Interviewer: The target is a DUF3861 family protein from Vibrio, possibly just one domain, and the binder is a nanobody, numbered sequentially.

Target: MFSLMKKQKHYTVTLTQMTGTDPNTVQTLTFEFEDRECLFKIIEKLKKGDIVEDNEVPRFALGLRLIGPLVMSNRKSSLFAEFVPHFKAFMANVKKRVKKS

Starting binder: QVQLVESGGGLVQAGGSLRLSCAASRRTSGIAVMAWFRQAPGKEREFVAKIWNKSGIPTYGDSVKGRFTISRDNAEYLVYLQMDSLKPEDTAVYYCAAQGIVSRRLPGELYNYWGQGTQVTVSS

Folding the sequences together gives this model.
């Protein structure tokens, strides 16, 4: 059985601190993650939902895709278990606003 | 600090094969990308191949595409460069390089850790 239906997308993230105190070096954070969702389609959907200003939508969308799967995969840990119902309710409200756009 | 140790260099005839290894130190976590570069005498350092440590997705320089294969061993941060169909122009010192997940480096520099290099000599 072949399971290409999952269509995992691979992302790399590089963040560069532009305001560091050493003019001769920069500090960066670089990592990978996989996600079934297309971040760029989510950005377009969220712009229509009027949830945050358009220039903040990439930050919001990326934040949701980074933290969401982690909350769910760690849901049995006490830190995350208490948060899960609130996160689910928040995500349901976000989706509702996007639908009504 | 991350230390990189290359091995596997040597002398080989044209048309032959060689496999390089690069081991990253186990004392530091957090390698995002590992890569191979090479430098022949009198030439600028040339990108050869890179591999993303989590995904294993490789990228190759045009001069080696189809002849070289980069691969990795997830458990120990080992990276291999399989070099097939070697040519005299592949003669160079080969350097292992890495980009840490959190790194400090010169603007424009992509790699913050470098090995000491290993010599590959391809005779005709």
């Amino acid at each position: 059985m072949f399971s290409l239906m999952k269509k995992q997308k691979h992302y790399t993230v590089t963040l560069t601190q532009m305001t560091g105190t050493d003019p001769n070096t920069v500090q960066t954070l670089t990592f990978e993650f996989e996600d079934r969702e297309c971040l760029f389609k989510i950005i377009e959907k969220l712009k229509k939902g009027d949830i945050v200003e358009d220039n903040e939508v990439p930050r919001f969308a990326l934040g949701l895709r980074l933290i969401g799967p982690l909350v769910m995969s760690n849901r049995k840990s006490s830190l995350f278990a208490e948060f899960v119902p609130h996160f689910k309710a928040f995500m349901a409200n976000v989706k509702k606003r996007v639908k009504k756009s | 600090q991350v230390q990189l140790v290359e091995s596997g260099g040597g002398l080989v005839q044209a048309g032959g094969s060689l496999r390089l290894s690069c081991a990253a130190s186990r004392r530091t976590s957090g390698i995002a990308v590992m890569a191979w570069f090479r430098q022949a005498p009198g030439k600028e350092r040339e990108f050869v191949a890179k591999i993303w440590n989590k995904s294993g997705i490789p990228t190759y320089g045009d001069s080696v595409k189809g002849r070289f294969t980069i691969s990795r061993d997830n458990a120990e941060y080992l990276v291999y460069l399989q070099m097939d169909s070697l040519k005299p122009e592949d003669t160079a010192v080969y350097y292992c390089a890495a980009q840490g997940i959190v790194s400090r480096r010169l603007p424009g520099e992509l790699y913050n850790y470098w090995g000491q290099g290993t010599q590959v000599t391809v005779s005709s």

Where do they meet?

Designer: Mainly on the target's strands, at H10, T12, V26 to T30 and E32 to E34, plus loop residues P23 to T25. The binder's CDR3 pairs backbone to backbone with V26, T28 and T30, while CDR2 covers H10, T12 and E32. Every structure and binding outcome here is computed, not measured.

Interviewer: Does the binder change A32->K reduce its hold on the target?

Designer: Yes, the predicted hold is greatly reduced. A32, in CDR1, rests against the target's T30, and with lysine no reliable pose emerges. A long, charged side chain probably doesn't fit there.

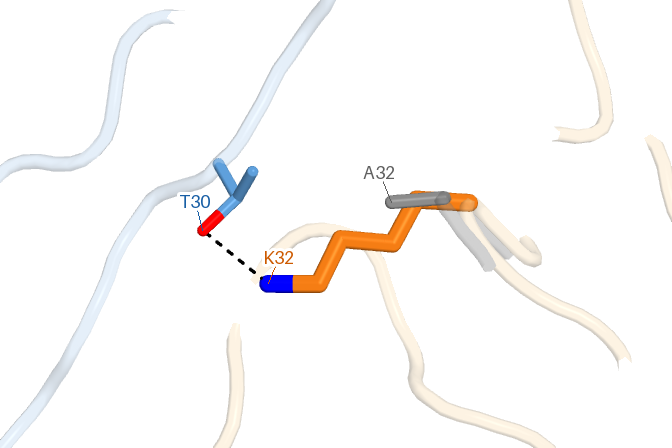
A32->K beside target T30, with the old side chain gray, the new one orange and target residues blue. In every panel, a dashed line is a polar contact in that particular model; the text goes by what most predictions agree on, which may be fewer bonds.

Interviewer: Does K54->F + R105->E help or hurt?

Designer: It hurts predicted binding. K54 in CDR2 and R105 in CDR3 make backbone hydrogen bonds to the target's E32 and V26, but the variant's placement is uncertain. Losing two positive charges may suit this acidic site poorly.

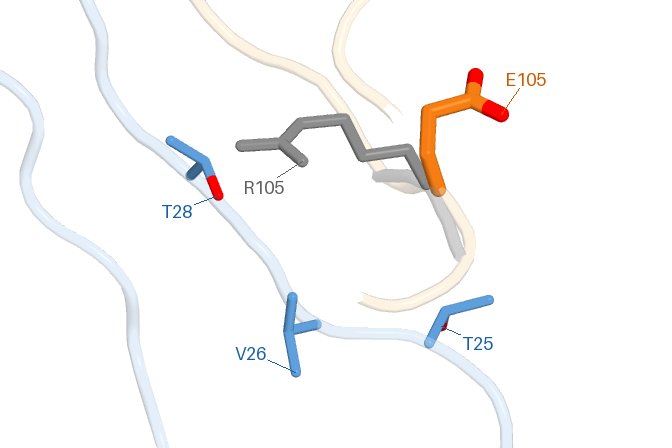
R105->E near target T25, V26 and T28.

Interviewer: Does K54->R + L106->P weaken or strengthen the association?

Designer: It strengthens it in the model, so this becomes the reference. Arginine keeps lysine's contacts with the target's E32 and adds packing and a salt bridge to E34. Position 106 still only grazes the target's N24 and T25, though neighbouring P107 now meets N24. The bridge is a plausible cause, but this round can't separate the changes.

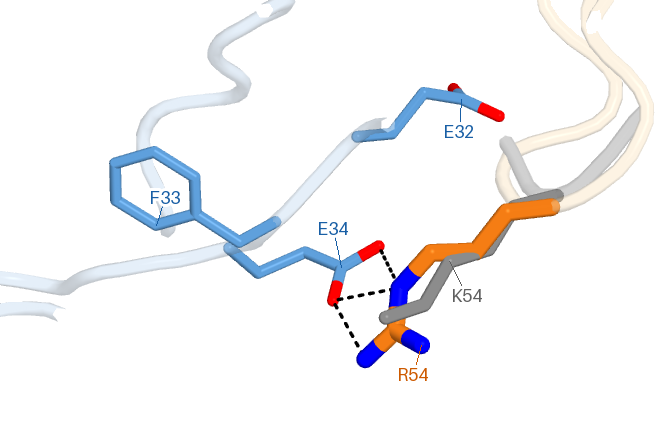
K54->R with target E32, F33 and E34.

Interviewer: Is binding better after N53->D + S55->K, or not?

Designer: Not. It's predicted to be far worse, without a dependable pose. In CDR2, N53 only brushes the target's E32, while S55 hydrogen-bonds to it and lies against H10. Lysine may crowd that spot, or aspartate may repel E32.

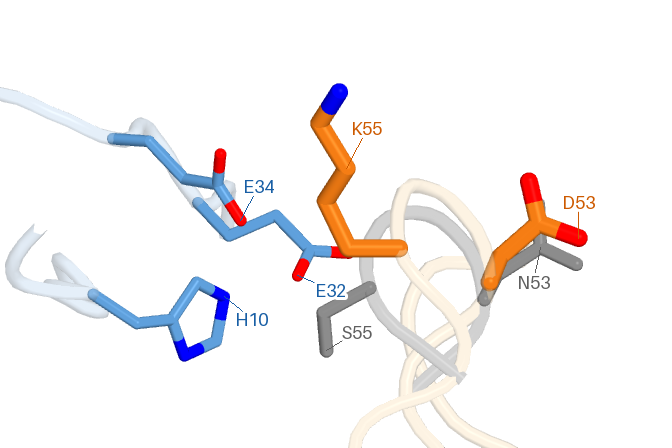
N53->D + S55->K near target H10, E32 and E34.

Interviewer: Is V102->I likely to gain or lose affinity?

Designer: Likely neither; predicted affinity holds and the reference stays. Both side chains at this CDR3 position skim the target's Q27 to L29, so the extra carbon finds little to do. The binder's Q99 loses its packing on T30 without evident cost.

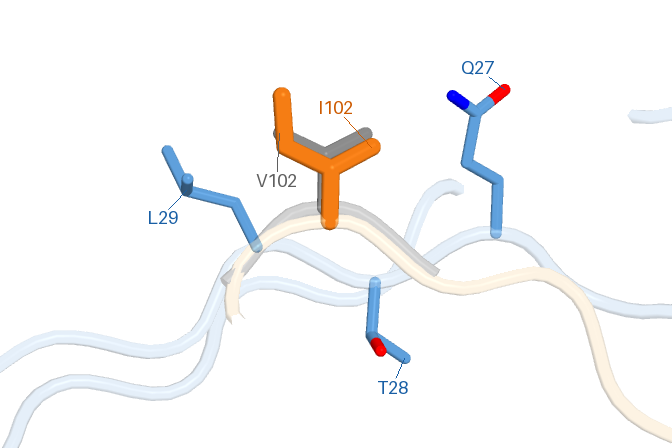
V102->I beside target Q27, T28 and L29.

Interviewer: Does W52->E + P107->Y loosen the hold?

Designer: Yes, sharply, and the prediction gives no trustworthy pose. In the reference, the binder's W52 spans T12, T30 and E32, and its P107 sits against N24 and V26. Glutamate would replace a broad ring with negative charge beside E32, though tyrosine could also disturb CDR3.

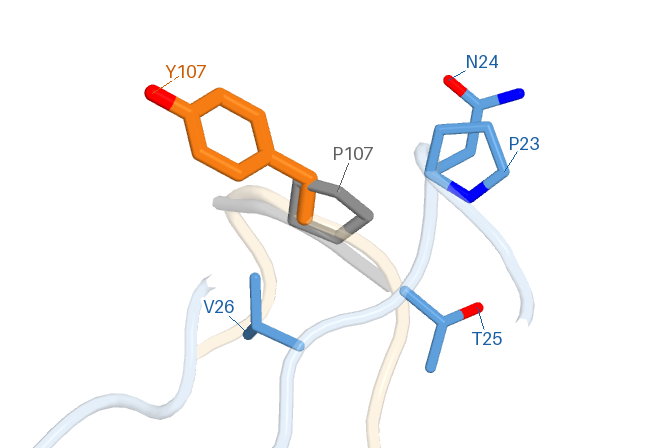
P107->Y near target P23 to V26.

Interviewer: And R54->N, help or harm?

Designer: Harm, by the prediction. Short, neutral asparagine keeps the contacts with the target's E32 but loses E34, salt bridge included. The binder's R104 also stops packing against Q27. As a lone change, this supports arginine's contribution.

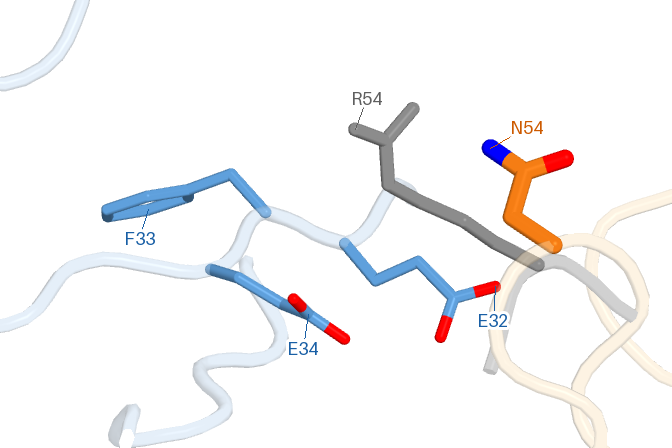
R54->N with target E32, F33 and E34.

Interviewer: Does A32->Y weaken or strengthen the association?

Designer: It weakens the modelled association greatly. Alanine's contact with the target's T30 gives way to no settled pose. Lysine and tyrosine differ chemically but are both large, which suggests a lack of room.

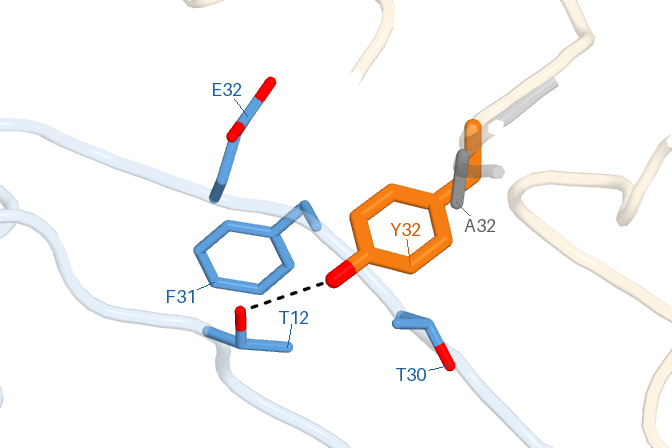
A32->Y near target T12 and T30 to E32.

Interviewer: Is binding better after R54->K + S55->T?

Designer: No, it's predicted to be worse. Threonine adds a hydrogen bond to the target's H10 and packs against E32 and E34, but lysine loses the E34 salt bridge. Positive charge alone seems insufficient at 54, although threonine may share the blame.

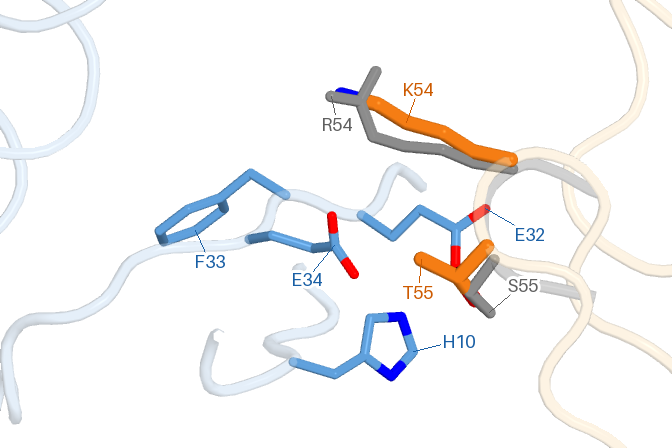
R54->K + S55->T with target H10 and E32 to E34.

Interviewer: Assess whether R54->M + R104->Y gains or loses affinity.

Designer: It loses predicted affinity. Tyrosine in CDR3 preserves arginine's hydrogen bond and packing with the target's Q27. Uncharged methionine stays on E32 but trades E34 for F33, so the missing salt bridge is again the likelier cause.

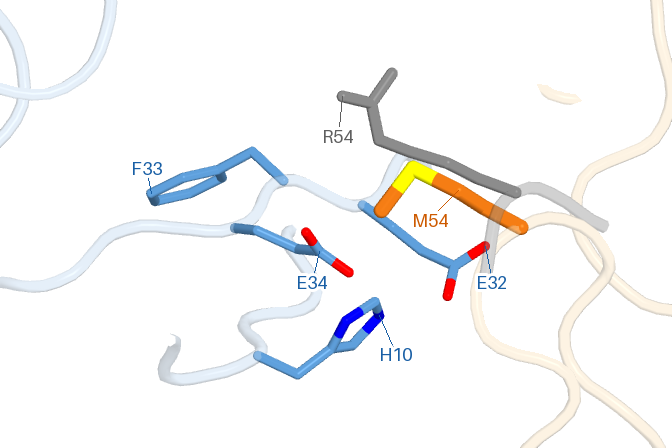
R54->M near target H10 and E32 to E34.

Interviewer: Does V102->Y + S103->L reduce the hold?

Designer: Yes, the computed hold drops. Tyrosine gains packing on the target's L29. Leucine keeps the backbone pairing with T28 but lacks serine's hydrogen-bonding hydroxyl. Elsewhere in the binder, P107 leaves N24, and Q99 swaps packing on T30 for a hydrogen bond. The added bulk may shift the loop.

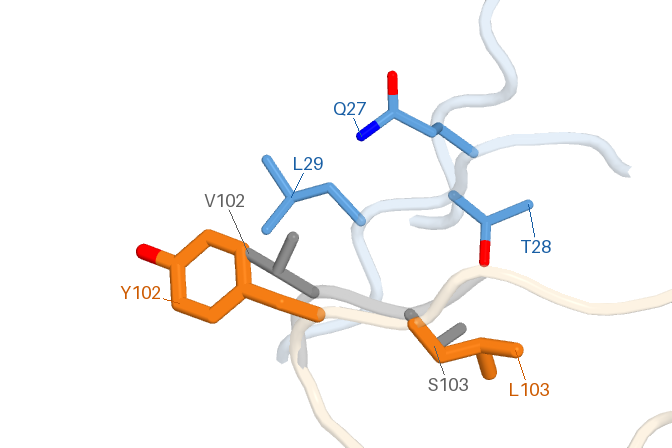
V102->Y + S103->L along target Q27 to L29.

Interviewer: Does Q99->L help or hurt?

Designer: It helps predicted binding and becomes the reference. Both residues at this CDR3 position lie against the target's T30, and nonpolar leucine may suit threonine's methyl group better. The gain comes even though the binder's S103 loses its side-chain hydrogen bond to T28.

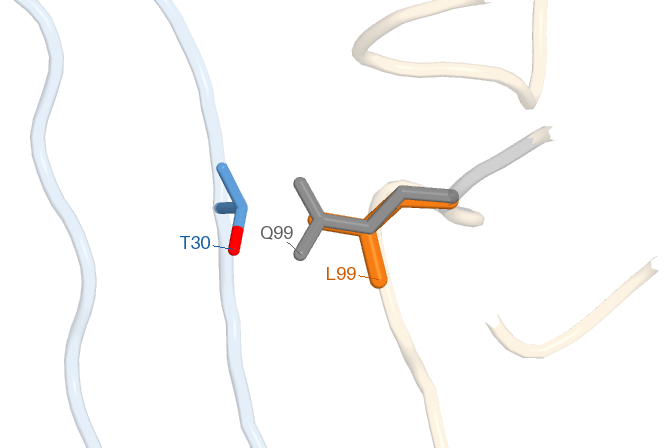
Q99->L against target T30.

Interviewer: Does S103->G + R105->G weaken or strengthen things?

Designer: It weakens the predicted association. Backbone bonds to the target's T28 and V26 survive, but R105's additional hydrogen bond to T28 goes. Two glycines may also make the loop costlier to hold in a strand shape.

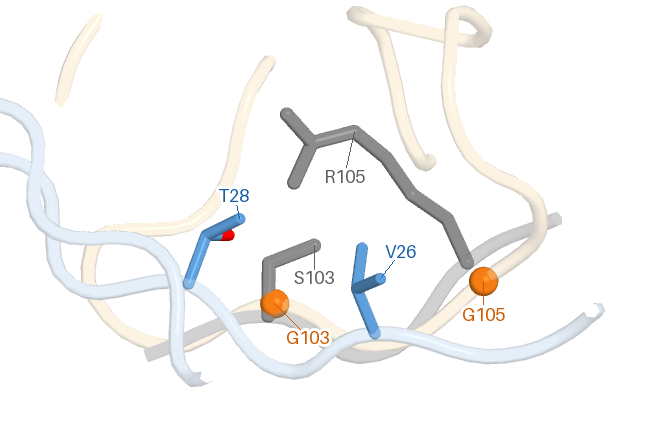
S103->G + R105->G opposite target V26 and T28.

Interviewer: Is binding better after V102->I + L110->P, or not?

Designer: Better, yes, in the prediction, and both join the reference. The contacts don't explain it: 102 still skims the target's Q27 to L29, and 110 makes no lasting contact either way. Proline might stiffen CDR3, since isoleucine alone was neutral, but that comparison used an earlier reference.

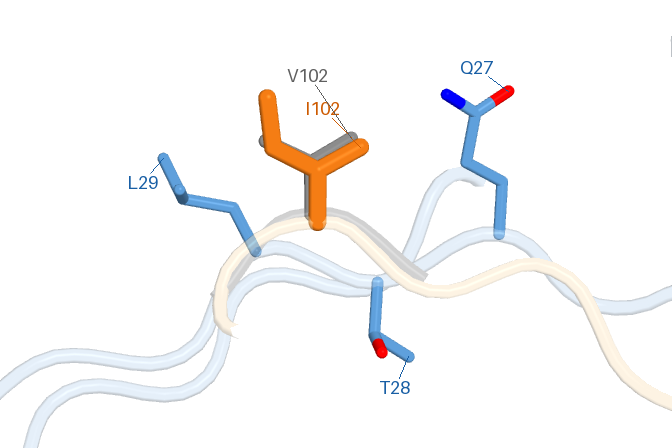
V102->I alongside target Q27, T28 and L29.

Interviewer: Is I57->Q + S103->Y likely to gain or lose affinity?

Designer: The model points to a large loss, with no convincing pose. I57 in CDR2 normally leans on the target's H10, and S103 pairs with T28. Polar glutamine might weaken the first contact, or bulky tyrosine obstruct the second.

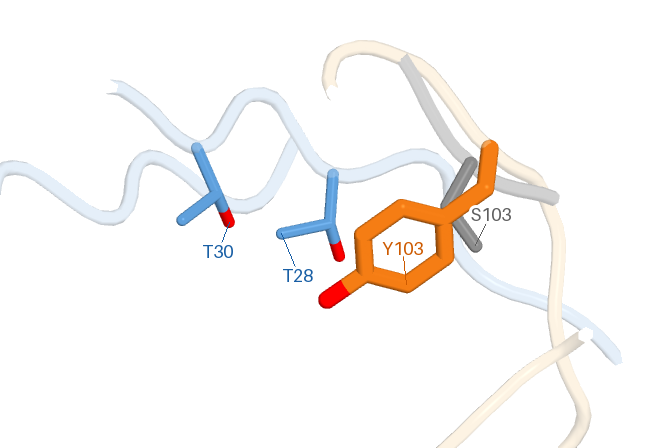
S103->Y near target T28 and T30.

Interviewer: Does W52->L + R54->Y reduce the hold?

Designer: Yes, the expected hold is reduced. The smaller leucine keeps the target's E32 but gives up T12 and T30. Tyrosine still packs against E32 and E34, yet cannot form a salt bridge. Either loss could matter.

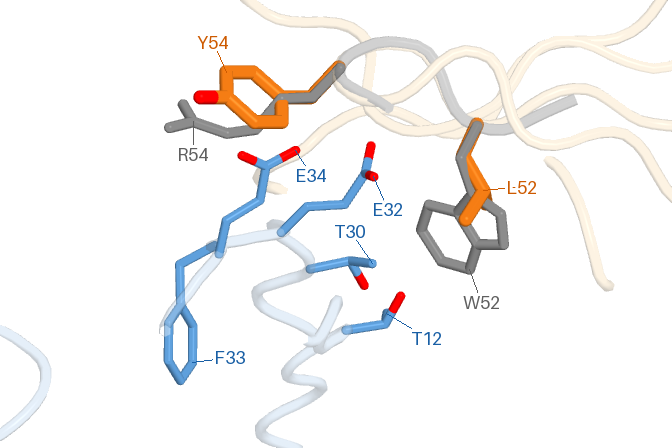
W52->L + R54->Y with target T12, T30 and E32 to E34.

Interviewer: Does A32->S + W52->F help or hurt?

Designer: It hurts in the model. Serine retains alanine's contact with the target's T30, while phenylalanine loses T12 and T30, keeping only E32. A single ring seems too small, though serine's effect isn't isolated.

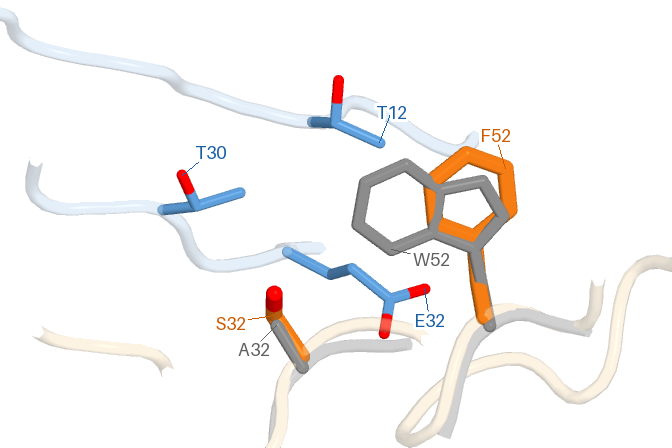
A32->S + W52->F with target T12, T30 and E32.

Interviewer: Does W52->H + I102->H weaken or strengthen the association?

Designer: It weakens it, as computed. Histidine at 102 gains a hydrogen bond and packing with the target's Q27, while histidine at 52 keeps T12 and E32 but misses T30. The new contacts may not make up for tryptophan's lost coverage.

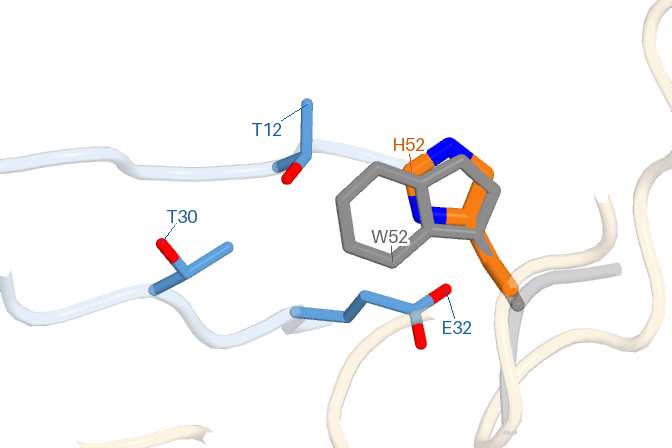
W52->H with target T12, T30 and E32.

Interviewer: Which design comes out best overall?

Designer: The one carrying K54->R + Q99->L + V102->I + L106->P + L110->P. Its predicted binding is far better than the starting binder's, with moderate confidence in the interface.

Final binder: QVQLVESGGGLVQAGGSLRLSCAASRRTSGIAVMAWFRQAPGKEREFVAKIWNRSGIPTYGDSVKGRFTISRDNAEYLVYLQMDSLKPEDTAVYYCAALGIISRRPPGEPYNYWGQGTQVTVSS

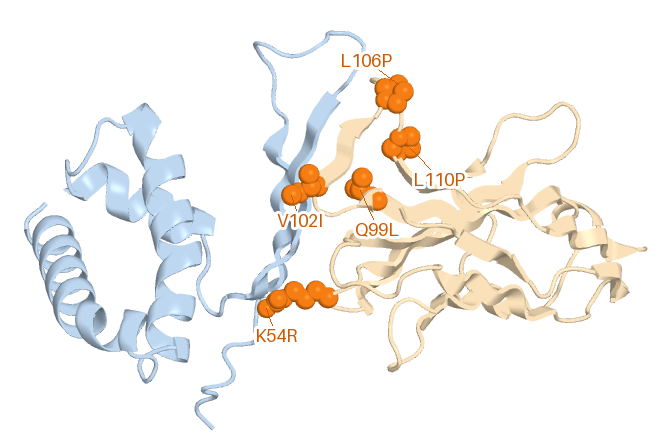
The final complex, with the target pale blue, the binder pale orange and side chains that differ from the start as orange spheres.

Interviewer: So what does this target want from a binder?

Designer: The predictions favor a CDR3 whose backbone at 101, 103 and 105 pairs with the target's T30, T28 and V26. Around T30, they favor small alanine at binder position 32, nonpolar leucine at 99, and tryptophan at 52, which also covers T12 and E32. Arginine at 54 bridges to the target's E34, with serine at 55 bonding to E32 and isoleucine at 57 against H10. Prolines at 106 and 110 may help shape the loop, though neither appears as a lone change.

The predictions argue against bulk at 32 and against replacing R54. Less certainly, because the changes come in pairs, they also disfavor smaller residues at 52, large ones at 103, glycines in the pairing strand, and acidic residues near the target's E32.